Student: How does a nanobody grip a site that mixes acids and arginines with greasy aromatic side chains? The target is a DUF433 domain-containing protein from Bryobacterales.

Target: MASEHVEQREGVYYLPGTRVSLDSIVYAFREGCSPESIREDFEGLTLARVYGAIAFYLDHQADIDAYLAQRKERWAELERQGTSASPDLQARLERARGSVPFPR

Starting binder: QWQLVESGGGLVQAGGSLRLSCTASGFRLRRYYTGWYRQTAGNEREWVAFILPSGSILYADSVKGRFTISRDNAKNTVYLQMNSLKPEDTAVYYCAALTDPFSLFLGEDDYWGQGTPVTVSS

Predicted structure:
Amino acid sequence: MASEHVEQREGVYYLPGTRVSLDSIVYAFREGCSPESIREDFEGLTLARVYGAIAFYLDHQADIDAYLAQRKERWAELERQGTSASPDLQARLERARGSVPFPR
Amino acid sequence: QWQLVESGGGLVQAGGSLRLSCTASGFRLRRYYTGWYRQTAGNEREWVAFILPSGSILYADSVKGRFTISRDNAKNTVYLQMNSLKPEDTAVYYCAALTDPFSLFLGEDDYWGQGTPVTVSS
Repeated sequence: MASEHVEQREGVYYLPGTRVSLDSIVYAFREGCSPESIREDFEGLTLARVYGAIAFYLDHQADIDAYLAQRKERWAELERQGTSASPDLQARLERARGSVPFPR
Repeated sequence: QWQLVESGGGLVQAGGSLRLSCTASGFRLRRYYTGWYRQTAGNEREWVAFILPSGSILYADSVKGRFTISRDNAKNTVYLQMNSLKPEDTAVYYCAALTDPFSLFLGEDDYWGQGTPVTVSS
């Protein structure tokens, strides 16, 4: 599903132009946090992007709830597996070697 | 702007203990999957311990029972208490805060410290 309030990278929804996942915003919203409090907790957010992400979630709630449930199960599976670092993680650690503190 | 600042590394004898700290500015650690990775002398990179926004904790098998991760939300700081240290624990330890909790092992890691060296002598 397409929207100006989210962007999708490799099957994961993010707030546009940020590294903040839709998951993070939705879970904070479900806890009862205000959009203003949510903006302050995450690096690089505008209030407009927070409100937009919440509106997107509410308009697509069944689909996003299913998406979040699937992703939560994937995390639980990795947790059961323990210690193994994926090749993708190793590549990211190497890209981060000597990296600038503010990649954007 | 954001920053992650690690401290507490150093040289210690086998069987000893160290406590690492990582303090964040520009965002709240409680909202991120926060934890530690290490890169060993053999260039192996592995995650060590993570604390989730829920408070749930995950340890690598190699450190379970010896290391303890904790988070102080008021200080925006995550700690790694390392006990019963072994020479194979020698590594550069990196603090990380991940904004995409479900793609951690596939992917895009968001914020990293500069690393703090730990050397465990025999």

Tutor: It must pair charges while covering nonpolar surface. Every structure and binding effect here is computed, not measured. Numbering is sequential along each chain, not an antibody scheme. Each mutant is built on, and compared with, the best binder so far, the reference.

Student: What about proline in place of Leu106, arginine in place of Glu108 and isoleucine in place of Asp110?

Tutor: Predicted affinity falls sharply. Both acids form salt bridges with target Arg19, so losing them may hurt, but the mutant has no reliable pose.

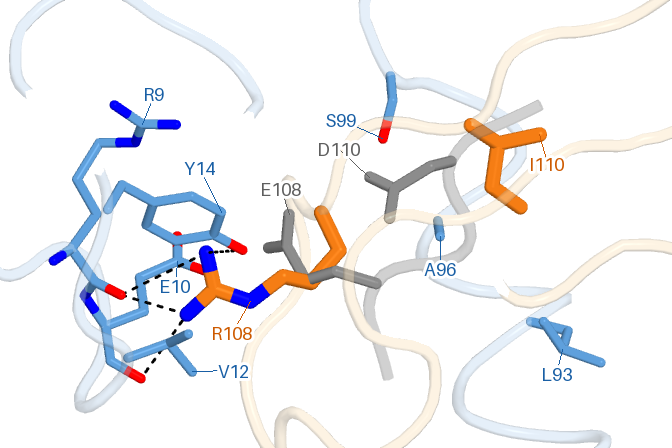
The Arg108 and Ile110 edits, with old side chains gray, new ones orange, and target residues including Arg9 and Glu10 blue. Each close-up shows one of several predicted models, with close polar atoms joined by dashes; a bond that most other predictions lack is treated as absent in the text.

Student: Glutamine in place of both Phe27 and Ser103, methionine in place of Asp109 and glutamate in place of Asp110?

Tutor: These are predicted to be harmful. Placement is uncertain, though removing the ring that rests on target Phe42 and Glu43 may contribute.

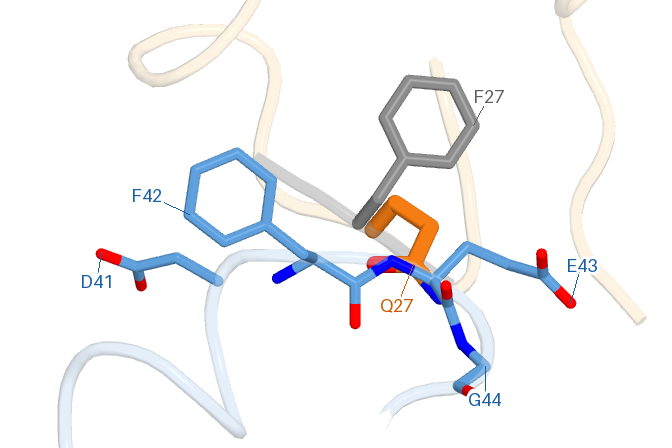
The Gln27 edit, overlaid on the earlier pose, with target Phe42 and Glu43.

Student: Histidine in place of Phe27 and tyrosine in place of Arg28?

Tutor: The pair is predicted to destabilize the complex greatly. The original residues lie along target Asp41, Phe42 and Glu43; no dependable model shows what their replacements do.

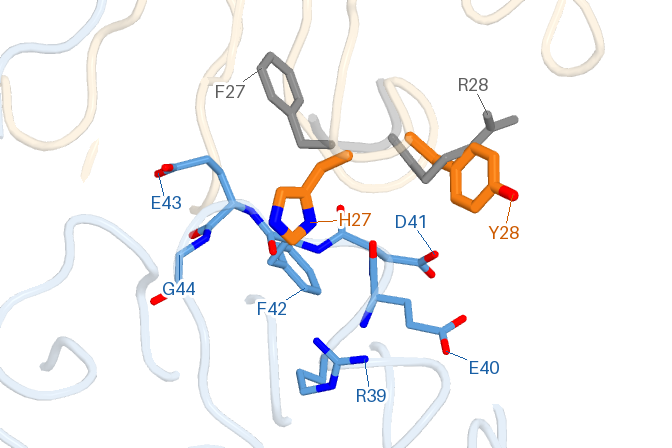
The His27 and Tyr28 edits, overlaid on the earlier pose, with target Asp41 and Phe42.

Student: Tyrosine in place of Phe105 and isoleucine in place of Gly107?

Tutor: Predicted affinity rises, making this the reference. Unlike the unengaged phenylalanine, Tyr105 meets target Arg9 and Glu10. Where glycine only grazes target Arg92, Ile107 lies against it and Arg95. The added packing plausibly helps.

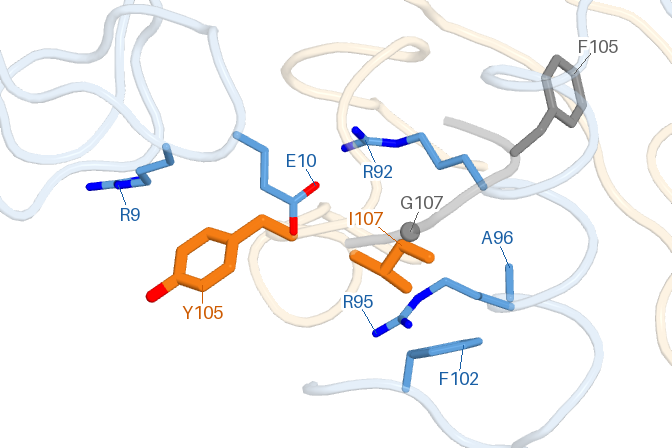
The Tyr105 and Ile107 edits, old binder superimposed, with target Glu10 and Arg92.

Student: Tyrosine in place of Leu98, tryptophan in place of Pro101, aspartate in place of Leu104 and glutamate in place of Tyr111?

Tutor: Together they are predicted to be very harmful. All four originals provide packing, including against target Arg19, Trp75 and Arg92. Without a trustworthy pose, the cause stays unclear.

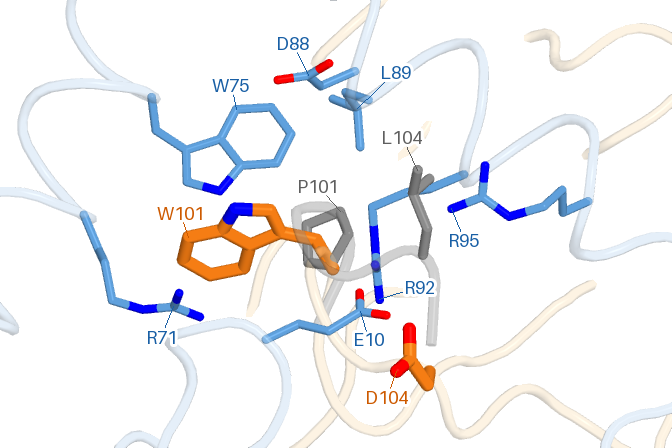
The Trp101 and Asp104 edits, with target Trp75 and Arg92.

Student: Serine in place of Pro101 and glycine in place of Ser103?

Tutor: They are predicted to be harmless, but aren't kept. Contacts with target Trp75 and Arg92 fade, perhaps offset by binder Tyr32 hydrogen-bonding to the target's Glu43 backbone.

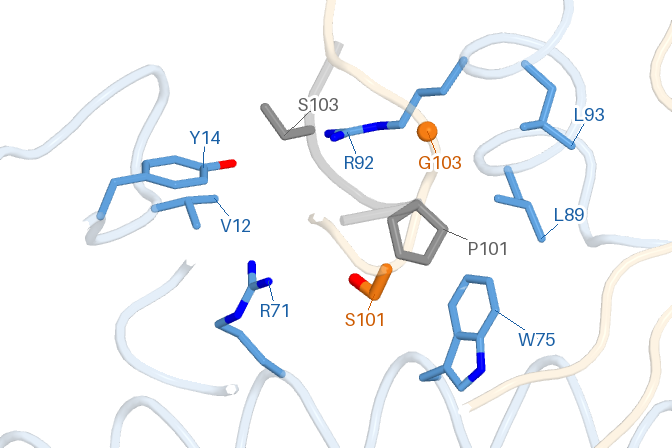
The Ser101 and Gly103 edits, with target Trp75 and Arg92.

Student: Arginine in place of Glu108 and valine in place of Asp110?

Tutor: Predicted affinity falls. The binder shifts and Arg108 pairs with target Glu10, but Asp110's bridge to target Arg92 disappears, as does framework packing on target Leu93.

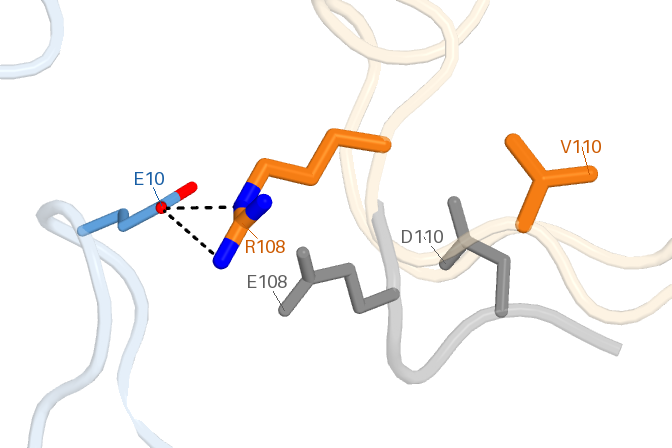
The Arg108 and Val110 edits, old binder superimposed, with target Glu10.

Student: Asparagine in place of Phe27 and tyrosine in place of Arg31?

Tutor: This is predicted to destabilize the complex. Both newcomers make hydrogen bonds, but neutral tyrosine cannot reproduce Arg31's salt bridges to target Glu31 and Asp41, a likely cost.

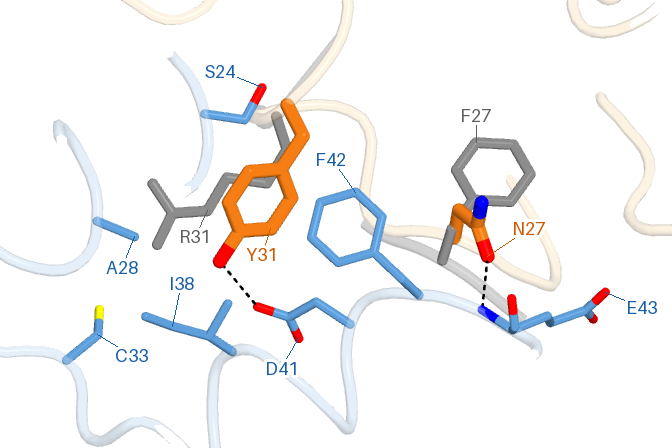
The Tyr31 and Asn27 edits, with target Asp41 and Phe42.

Student: Phenylalanine in place of both Asp100 and Ile107?

Tutor: Predicted affinity holds about level, so the reference stays. In a shifted pose, Phe100 trades a bridge to target Arg71 for possibly compensating packing on target Trp75. Phe107 finds no lasting partner.

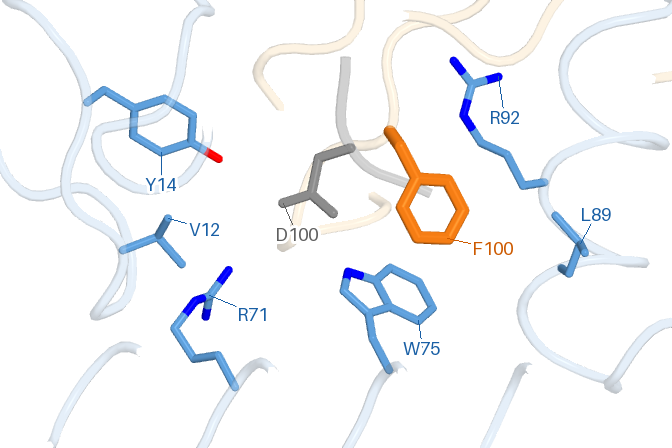
The Phe100 edit, with target Arg71 and Trp75.

Student: Isoleucine in place of both Leu52 and Leu104?

Tutor: This is predicted to stabilize the complex, and both are kept. Each position loses its target contacts, so local packing doesn't explain it. The gain may come from repositioning, as binder Tyr32 and Thr99 gain hydrogen bonds to target backbone.

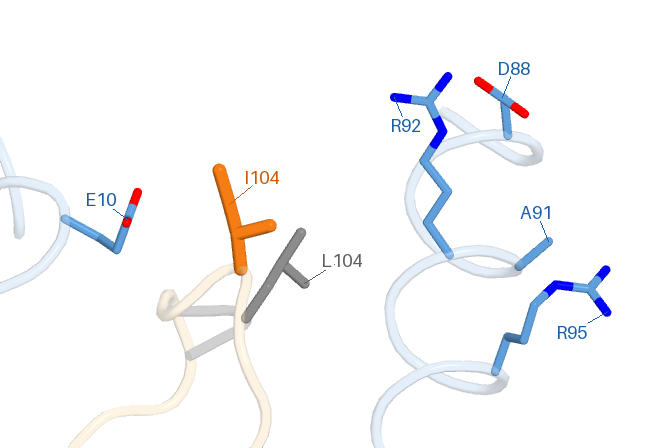
The Ile104 edit, with target Ala91, Arg92 and Arg95.

Student: Glutamate in place of Ile52, tryptophan in place of Asp100 and tyrosine in place of Phe102?

Tutor: Predicted affinity falls steeply. The binder moves, the bridge to target Arg71 goes, and Tyr102 leaves target Arg74 and Trp75. Since Asp100 is replaceable in an earlier mutant, the lost charge is probably not the whole story.

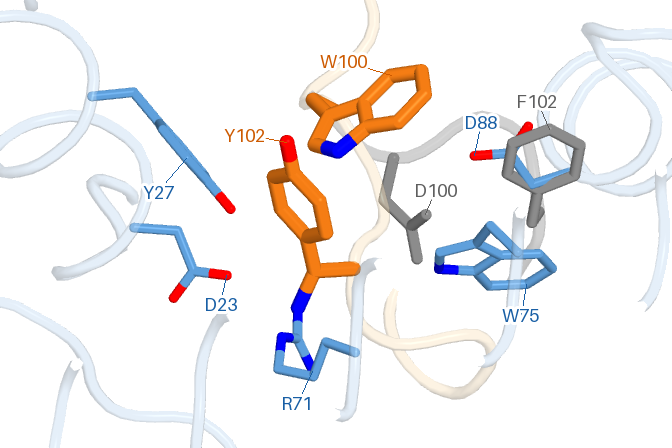
The Tyr102 and Trp100 edits, old binder superimposed, with target Arg71 and Trp75.

Student: Leucine in place of Arg28, asparagine in place of Tyr105 and serine in place of Asp109?

Tutor: The set is predicted to be severely harmful. Position 28 loses its backbone hydrogen bond to target Asp41, and position 109 its bridge to target Arg19. Binder Phe27 also leaves target Phe42 as the pose changes.

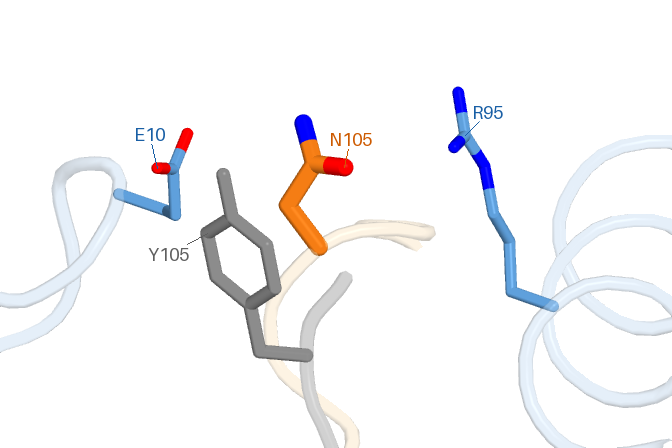
The Asn105 edit, with target Glu10 and Arg95.

Student: Lysine in place of Arg28, threonine in place of Leu106, arginine in place of Glu108 and glutamate in place of Asp109?

Tutor: They are predicted to be helpful, and all carry forward. Lys28 preserves the backbone bond. With the binder resettled, Thr106 exchanges packing on target Arg97 for Tyr14 and hydrogen-bonds to target Arg92. Glu109 touches target Arg19 without the former bridge, and Arg108 is unengaged. No single edit can take the credit.

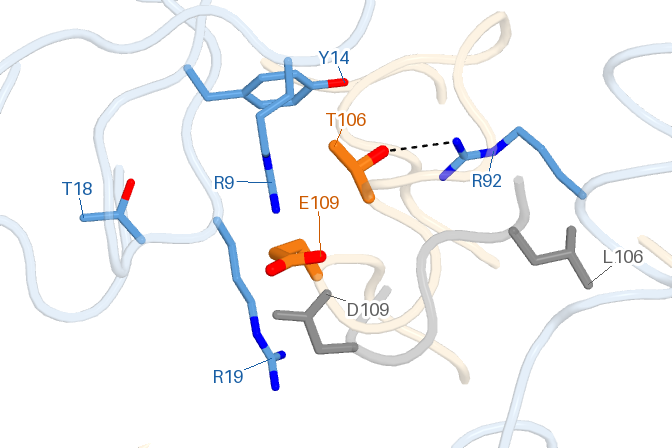
The Thr106 and Glu109 edits, old binder superimposed, with target Tyr14, Arg19 and Arg92.

Student: Threonine in place of Ile57 and leucine in place of Asp110?

Tutor: A large fall in affinity is predicted. Ile57 only brushes target Glu79, while Asp110 pairs with target Arg92, but no credible pose emerges to explain the loss.

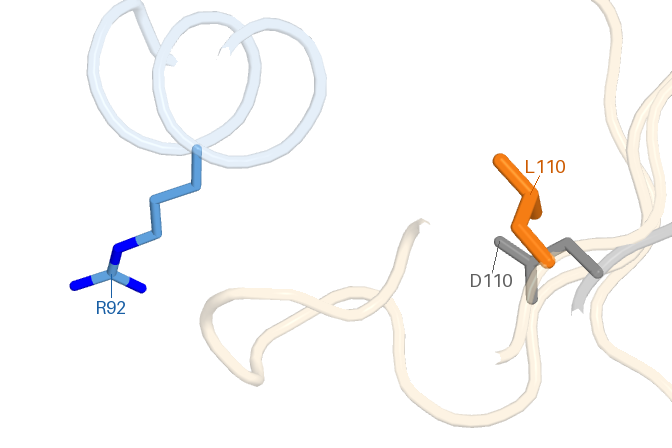
The Leu110 edit, with target Arg92.

Student: Threonine in place of Ile52, alanine in place of Leu98 and leucine in place of Asp110?

Tutor: These are predicted to stabilize the complex, giving a new reference. Thr52 eases off target Trp75 and Ala98 sits clear of the target. Leu110 gives up the Arg92 bridge, but in the altered pose its backbone bonds to target Arg19. That leucine's effect apparently depends on the accompanying edits.

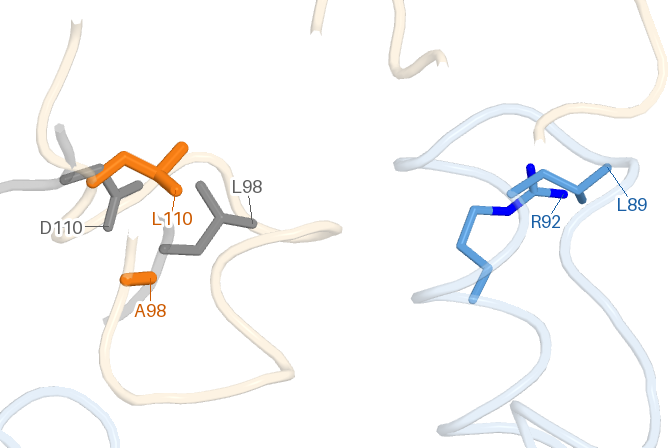
The Leu110 and Ala98 edits, with target Leu89 and Arg92.

Student: Tyrosine in place of Phe27, leucine in place of Tyr32 and glycine in place of Arg108?

Tutor: This mutant is predicted to destabilize the complex strongly. Tyr27 maintains the packing, so likelier causes are Leu32 losing target Phe42 and Glu43, and Gly108 losing the bridge that Arg108 now makes to target Glu10.

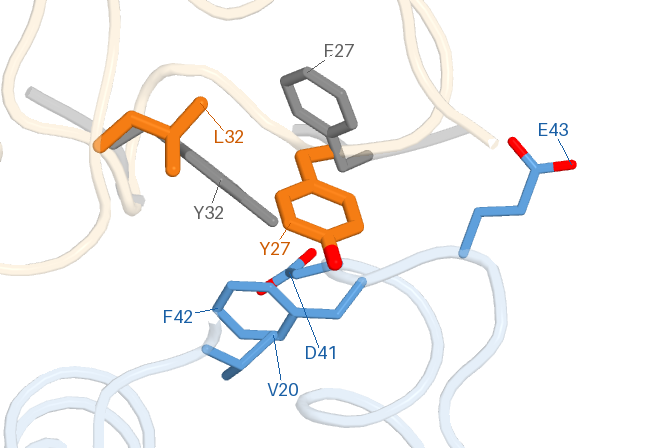
The Tyr27 and Leu32 edits, with target Phe42 and Glu43.

Student: Which design is best overall?

Tutor: The reference that introduces Thr52, Ala98 and Leu110, with predicted affinity far above the start: QWQLVESGGGLVQAGGSLRLSCTASGFKLRRYYTGWYRQTAGNEREWVAFITPSGSILYADSVKGRFTISRDNAKNTVYLQMNSLKPEDTAVYYCAAATDPFSIYTIRELYWGQGTPVTVSS

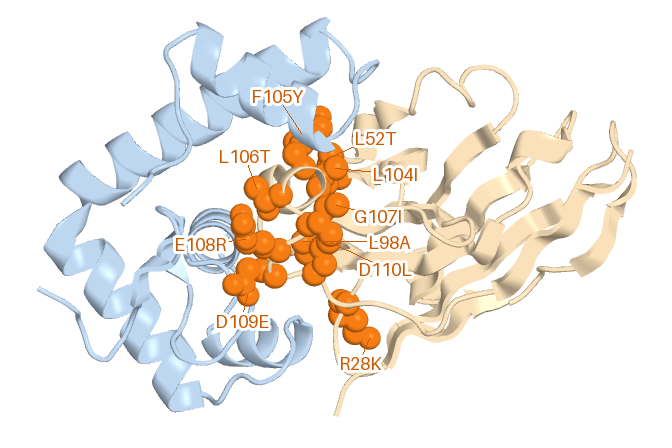
The final complex, target pale blue and binder pale orange, with side chains that differ from the start as orange spheres.

Student: What does this target want from a binder?

Tutor: In the CDR1 loop, the predictions favor aromatic Phe27 and Tyr32 against target Phe42, positive Arg30 and Arg31 beside target Asp41, and a backbone bond from position 28, which arginine and lysine both support.

In CDR3, they favor Thr99 hydrogen-bonding to target backbone, the rings of Phe102 and Tyr105 over target Trp75 and Leu78, and Tyr111 bonding to target Glu43. Binder Asp100, Arg108 and Glu109 complement target Arg71, Glu10 and Arg9 respectively.

They disfavor stripping CDR1 of its hydrophobic rings or positive charge, or replacing several CDR3 packing residues at once. Because edits come in groups and the pose often moves, each preference remains an inference.